Changes to a minibinder against a DUF4258 domain-containing protein

The target is a DUF4258 domain-containing protein.

Target sequence: MDDKRLSGYPDGGVVIAESARKHGVSDEDMVHAARHAIAEVGQGDRVLLIGAGLDGSLLEVVVLDPDTDPVIIHAMALRPKFYAYLPWGR

Starting binder sequence: MSKQEIKDEIEKIESKKNKSEEDIERLIKLKVELLEHEAEEHLKEGKITEEEYNDFVNDKKKIAKFLENGELEEAAKTLIFADAAVY

Predicted structure:
């Protein structure tokens, strides 16, 4: 699960694609959100992770190849279209 | 359909209290069509690369296959990642 996919990579070892940075989310915030996700939607080689950045605001983070060589490819403030995946949004 | 017409149709279906499987399938198709308009615009504006546009095209093909097979949940999940390629 989340810690298995990211636990083999130290904080400075996770790969972050430039596409993930285009919305201004810091590397530290997206890694924190991914490692402490409260919701996860996976399909094939990609997973959507929803978690808080360091200031507690919710982020959506997409990881490619989460079980092998994880790469964060998308990160931004959580959009309302994904609130249904939150544990209290059911 | 124009971009606005697509948005209006999405709103109509999303406002329904109870959605059939046909409604859900149509929603997914409309959202893919909207994303396609946005992907073309973003490519022309230099906001995404040709590689990112091709990633969207590949996801569009995967969605079409899931819909053909009646796999609405998998199609909806793929749409999450198609959206990420465009934004």
């Amino acid at each position: 699960m989340d810690d298995k996919r990211l636990s083999g990579y130290p904080d400075g070892g996770v790969v972050i694609a430039e596409s993930a940075r285009k919305h201004g989310v810091s590397d530290e915030d997206m890694v924190h959100a991914a490692r402490h996700a409260i919701a996860e939607v996976g399909q094939g080689d990609r997973v959507l992770l929803i978690g808080a950045g360091l200031d507690g605001s919710l982020l959506e983070v997409v990881v490619l190849d989460p079980d092998t060589d994880p790469v964060i490819i998308h990160a931004m403030a959580l959009r309302p279209k994904f609130y249904a995946y939150l544990p209290w949004g059911r | 359909m124009s971009k606005q017409e697509i948005k209006d149709e999405i709103e109509k279906i999303e406002s329904k209290k109870n959605k059939s499987e046909e409604d859900i399938e149509r929603l997914i198709k409309l959202k893919v069509e909207l994303l396609e308009h946005e992907a073309e615009e973003h490519l022309k504006e230099g906001k995404i690369t040709e590689e990112e546009y091709n990633d969207f095209v590949n996801d569009k093909k995967k969605i079409a296959k899931f819909l053909e097979n009646g796999e609405l949940e998998e199609a909806a999940k793929t749409l999450i990642f198609a959206d990420a390629a465009v934004y």

All structures and binding effects described here are computed, and it would take experiments to confirm them.

Design 1. K77Q+V86D alters helix 4 of the starting binder, where K77 lies against target V41 and Q43 and V86 has no steady contact. The pair is predicted to strongly disfavor binding, so the start remains the current lead. No reliable complex emerges. Glutamine may cover V41 less well than lysine's long hydrocarbon stem, or the new charge at 86 may be unwelcome, but the effects cannot be separated.

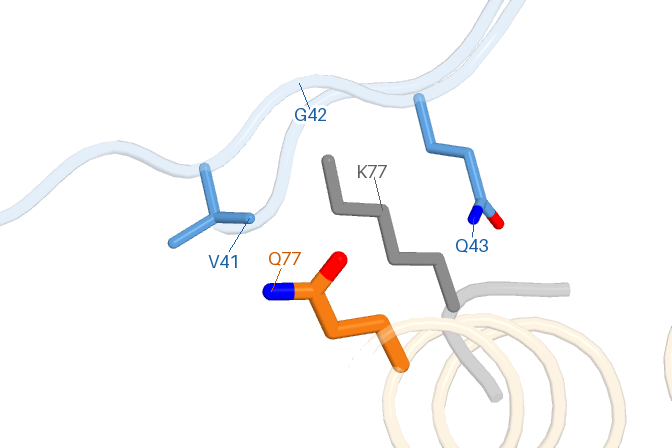
K77Q beside target V41, G42 and Q43, with the old side chain in gray, the new one in orange and target residues in blue. Each close-up shows one of several predicted models, with close polar atoms joined by dashes; the text follows the consensus of the predictions, so the two can differ.

Design 2. D59E+E74Q+F81Y changes binder D59, which forms a salt bridge with target R46; E74, which hydrogen-bonds to target Q43; and F81, which nestles among target R46, V47, L48 and V62. Predicted affinity after these changes is reduced, and they are dropped. E59 keeps the bridge, Q74 merely rests against Q43, and binder T78 loses its hydrogen bond to Q43. Y81 hydrogen-bonds to the target backbone at V41, Q43 and R46 but leaves L48. The new bonds may not repay the cost of burying a hydroxyl and giving up other contacts.

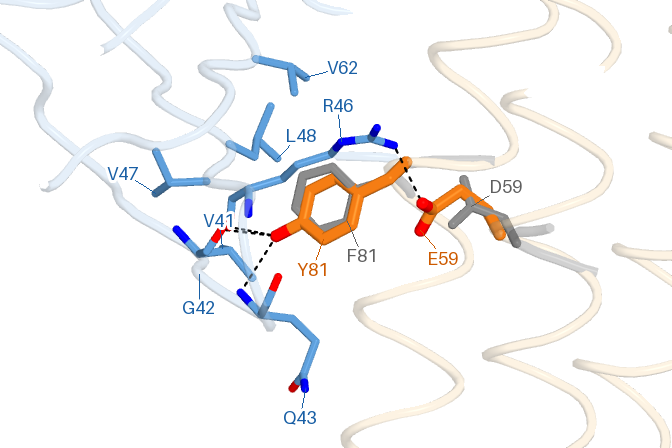
F81Y and D59E with target V41, G42, Q43, R46, V47, L48 and V62.

Design 3. E74D+I80T+Y87R affects binder E74, the partner of target Q43; I80, which lies against target L48, F82 and Y85; and terminal Y87, which has a backbone hydrogen bond to target H23. The predicted outcome is a large loss of affinity, and the current lead stands. The binder cannot be placed with confidence. One plausible cause is that threonine, smaller and more polar than isoleucine, suits the hydrophobic patch poorly.

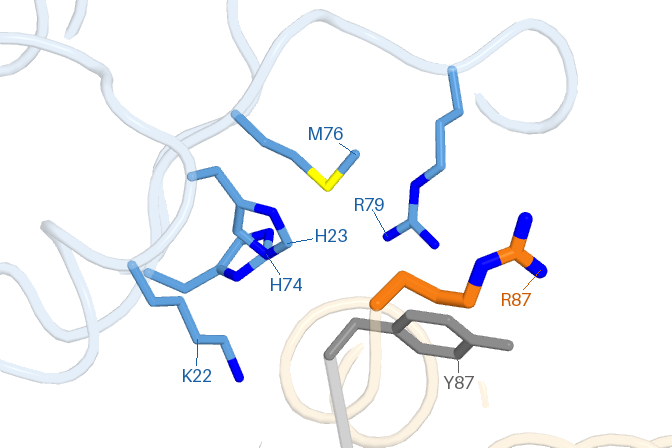
Y87R with target K22, H23, H74, M76 and R79.

Design 4. F66L+V86N replaces binder F66 in helix 3, which grazes target Q43, and V86, which has no lasting partner. These changes strongly disfavor binding in the prediction and are set aside. No dependable bound arrangement is found, and the sparse original contacts do not explain why. Either residue may support the binder's own fold, and asparagine is generally a poor helix former.

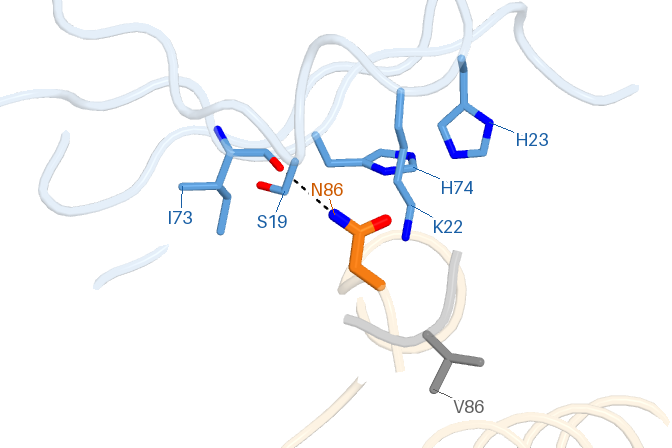
V86N with target S19, K22, H23, I73 and H74.

Design 5. E74S+Y87N shortens binder E74 and Y87, which hydrogen-bond to target Q43 and H23 respectively. Computed affinity is improved, and this design becomes the current lead. S74 only brushes Q43, and binder T78 loses its bond to that residue, while binder F81 settles against it. N87 makes backbone hydrogen bonds to target K22 and H23, and binder A84 gains one to target H74. Better seating of the binder's C-terminal end may outweigh the lost bonds, though neither change can be credited alone.

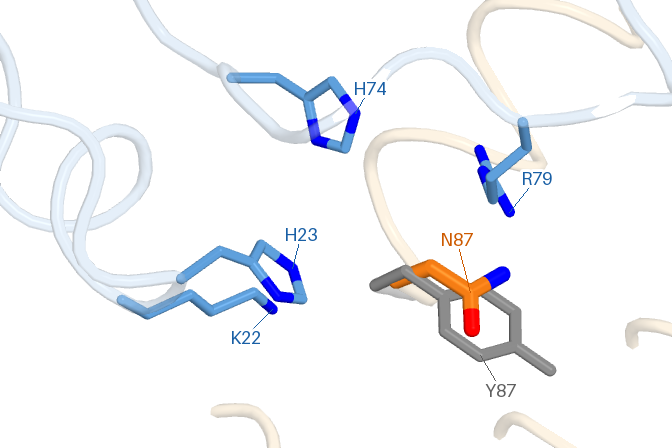
Y87N with target K22, H23, H74 and R79.

Design 6. F66Q+K77T+F81E alters binder F66, at the edge of target Q43; K77, against target V41 and Q43; and F81, among target Q43, R46, V47, L48 and V62. The prediction is a large loss of affinity, leaving design 5 as the current lead. No trustworthy complex results. Placing a carboxylate among valine and leucine side chains is probably costly even with R46 nearby, although the other changes may contribute.

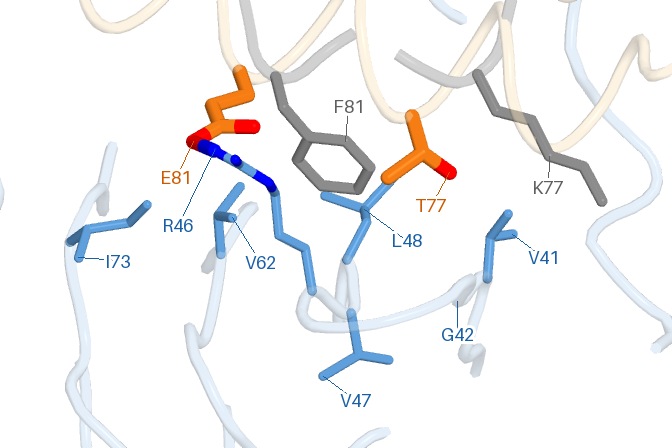
F81E and K77T with target V41, G42, R46, V47, L48, V62 and I73.

Design 7. K7E+E22K+H42N changes residues in binder helices 1 and 2 that make no steady contact with the target. The set has a roughly neutral influence on predicted binding and is not carried forward. The new residues also stay clear of the target, which probably explains why even charge reversals are tolerated.

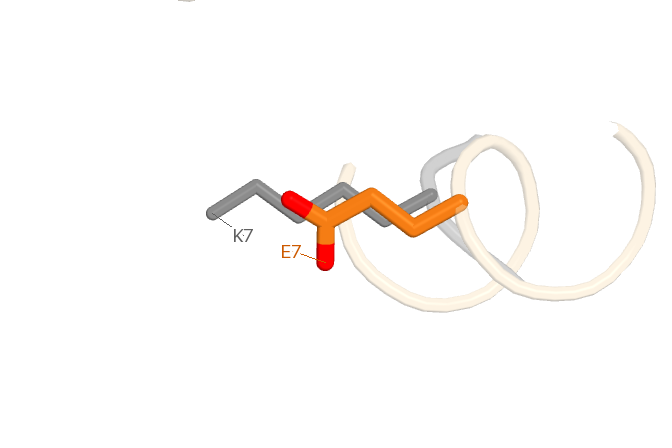
K7E on the binder, with no target residue near enough to be drawn.

Design 8. K77Q+A84V+N87Y affects binder K77, against target V41 and Q43; A84, which touches target H74 and has a backbone hydrogen bond to it; and N87, bonded to target K22 and H23. Modelled affinity is reduced, and the current lead is kept. Q77 loses V41, while V84 touches target V62 and H74 without the hydrogen bond. Y87 reaches target R79 and retains the backbone bonds, so these do not require asparagine. The cost may lie in the shorter side chain at 77 or the added bulk at 84.

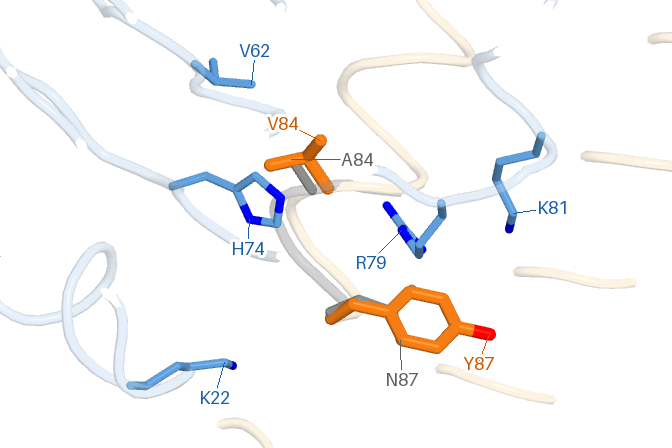
N87Y and A84V with target K22, V62, H74, R79 and K81.

Design 9. K44E+K77E+F81L combines a change at binder K44, free of target contact in helix 2, with changes at K77, over target V41 and Q43, and F81, in the target pocket around V47, L48 and V62. The predicted outcome is a large loss of affinity, and none is retained. The binder shifts, E77 touches only V41, and L81 reaches only target Q43 and R46. A salt bridge that the current lead makes between binder E52 and target K22 also disappears. Leucine, although hydrophobic, seems unable to fill the space of the ring.

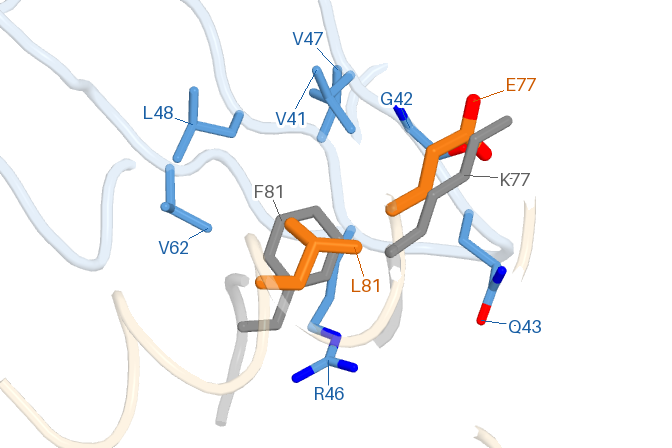
F81L and K77E with target V41, G42, Q43, R46, V47, L48 and V62.

Design 10. T78H+V86Q enlarges binder T78, which skims target Q43 and R46, and V86, which now skims target K22. These changes at the rim of the binding region are predicted to strongly disfavor binding and are discarded. H78 and Q86 make only glancing contacts. Binder S74 gains a backbone hydrogen bond to Q43, but the salt bridges from binder E52 to K22 and from binder D59 to R46 are lost. The larger side chains may disturb how helix 3 meets the target.

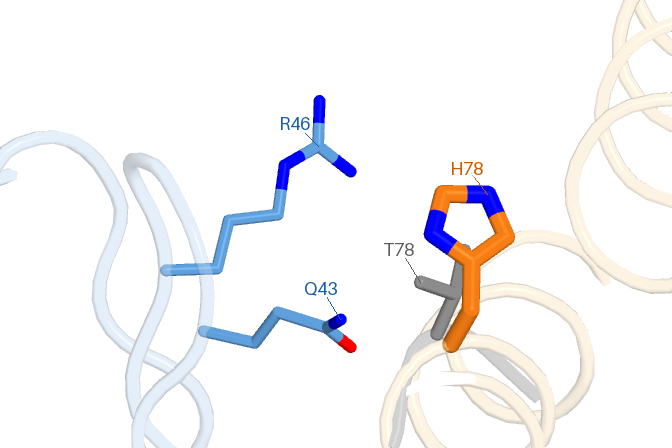
T78H with target Q43 and R46.

Design 11. E52Q+F81V+A85Q replaces binder E52 in helix 3, paired with target K22; F81, in the hydrophobic pocket; and A85, lightly touching target K22. Expected affinity is greatly reduced, so the current lead holds. Q52 loses the bridge and only grazes target S19, V81 contacts only target R46, and binder I80 leaves target L48. Q85 hydrogen-bonds to R46 and rests on target I73, which apparently cannot make up for a vacated pocket and a missing charge pair.

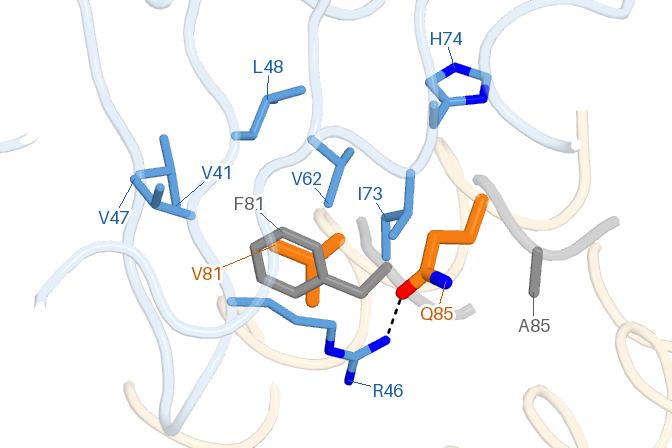
F81V and A85Q with target V41, R46, V47, L48, V62, I73 and H74.

Design 12. D59S+I80V trims binder D59, the salt-bridge partner of target R46, and I80, which covers target V41, L48, F82 and Y85. The computed outcome is a large loss of affinity, and the pair is dropped. S59 has no steady contact, and V80 no longer reaches V41. Binder D55 takes over the bridge to R46, suggesting that this substitute is less well placed, that the lost packing matters, or both.

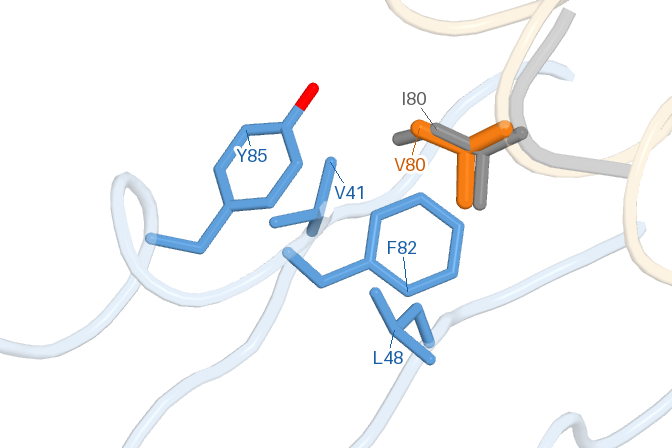
I80V with target V41, L48, F82 and Y85.

Design 13. K77L+F81Y+N87T changes binder K77, against target V41 and Q43; F81, in the pocket; and N87, bonded to target K22 and H23. Together they strongly disfavor modelled binding and are not kept. The binder docks differently: L77 lies on target A39, E40, V41 and L86, Y81 meets target L48, V62 and H74, and T87 just grazes target R79. The changes may steer the helix into a less favorable position that forfeits the terminal backbone bonds.

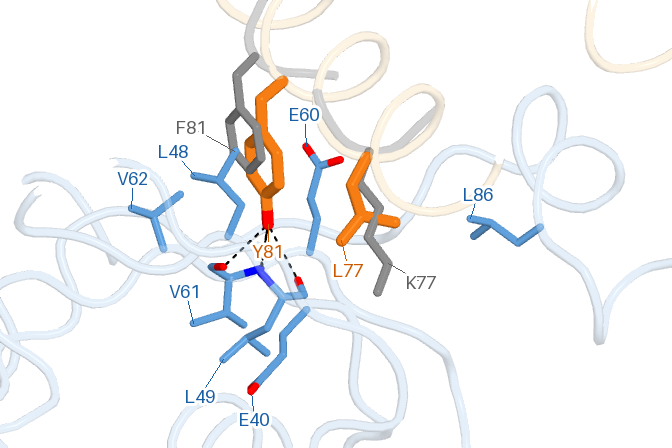
F81Y and K77L, with the old binder laid onto the new pose, beside target E40, L48, L49, E60, V61, V62 and L86.

Design 14. F81E+D83E+N87M alters binder F81 in the pocket; D83, which forms salt bridges with target R79 and K81; and N87, beside target K22 and H23. Predicted affinity is greatly reduced, and design 5 remains the current lead. No convincing bound structure is obtained. As in design 6, a charge in place of the ring is a likely cause, though neither design isolates it.

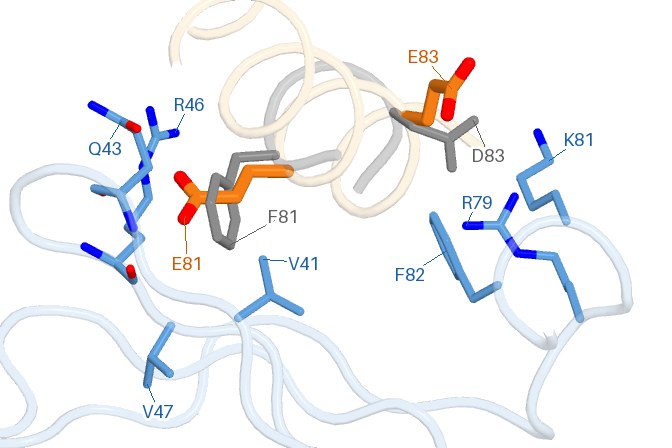
F81E and D83E, with the variant laid onto the earlier design's pose, beside target V41, Q43, R46, V47, R79, K81 and F82.

Design 15. K3M+E21D+D55I changes residues in binder helices 1, 2 and 3 respectively, none in steady contact with the target. The predicted outcome is a gain of affinity, and all three join E74S+Y87N in the current lead. M3 and D21 remain away from the target, while I55 lightly touches target R46. Isoleucine may stabilize helix 3 or leave R46 to pair with binder D59 alone, but so faint a contact does not explain the gain or show which change produces it.

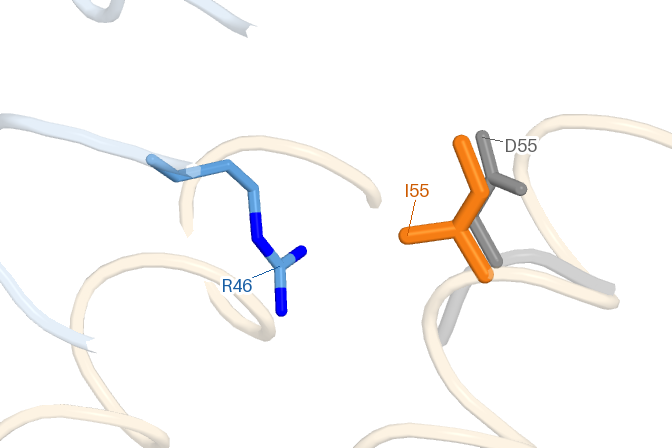
D55I with target R46.

Design 16. T49S+D59F replaces binder T49, a loop residue without a target partner, and D59, paired with target R46. The pair is expected to strongly disfavor binding and is set aside. S49 stays out of contact, and F59 lies against R46 without a salt bridge. The bridge from binder E52 to target K22 also goes. Together with design 12, this suggests that position 59 needs a negative charge, for which aromatic packing is no substitute.

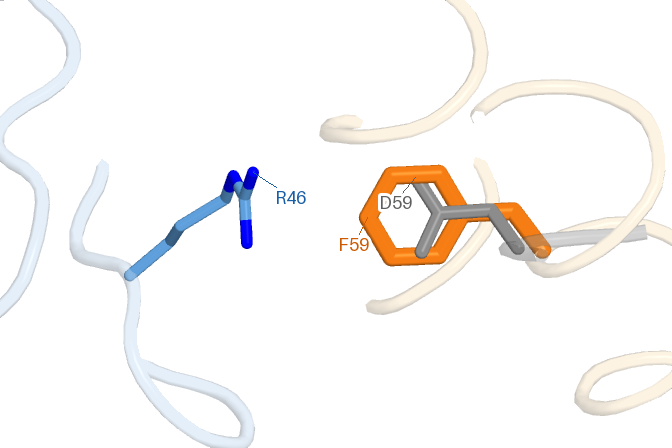
D59F with target R46.

Design 17. I55K+S74D+K77N alters binder I55 and S74, which brush target R46 and Q43 respectively, and K77, against target V41 and Q43. Computed affinity is greatly reduced, and the current lead stands. D74 still only brushes Q43, N77 loses V41, and K55 brings a positive charge close to R46. Binder E52 and D59 both lose their salt bridges, so repulsion may be pushing helix 3 away from the target.

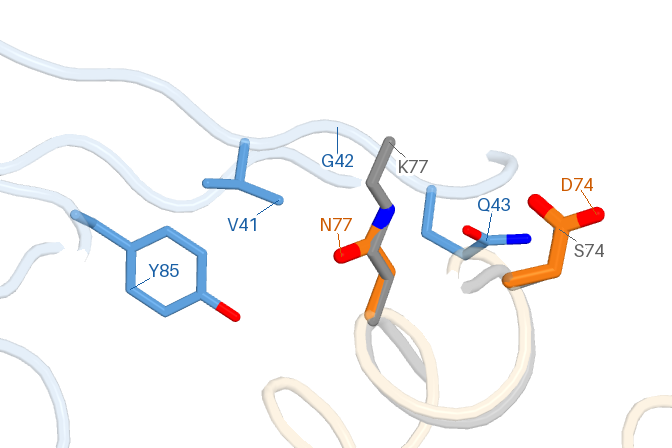
K77N and S74D with target V41, G42, Q43 and Y85.

The best design overall is design 15, which carries K3M+E21D+D55I+E74S+Y87N. It is predicted to bind far better than the start, and its interface is modelled with confidence.

Final binder sequence: MSMQEIKDEIEKIESKKNKSDEDIERLIKLKVELLEHEAEEHLKEGKITEEEYNIFVNDKKKIAKFLENGELESAAKTLIFADAAVN

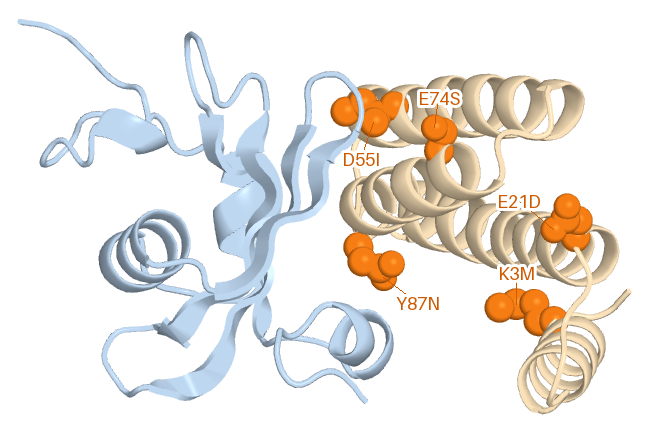
The whole final complex, with the target in pale blue, the binder in pale orange and side chains that differ from the start as orange spheres.

The predictions favor a binder whose helix 4 supplies a closely fitted hydrophobic center: phenylalanine at 81 for target V47, L48 and V62, isoleucine at 80 for target V41, L48, F82 and Y85, and lysine at 77 across target V41 and Q43. Around this center they favor acidic residues facing the target's basic ones, with binder E52 at target K22, D59 at R46, and D83 at R79 and K81. Alanine at binder position 84 and asparagine at 87 accommodate backbone hydrogen bonds to target H74, K22 and H23. Serine at 74 and isoleucine at 55 belong to the favored combinations, and hydrogen bonds to target Q43 appear dispensable.

Because every design combines changes, these preferences for single positions remain inferences. The predictions argue against charged, smaller or hydroxyl-bearing replacements for binder F81, shorter side chains at 77 and 80, removal of the acid at 59, and a positive charge at 55. They also counsel caution with added bulk at 78 or 84 and with polar replacements for binder V86, however little it touches the target.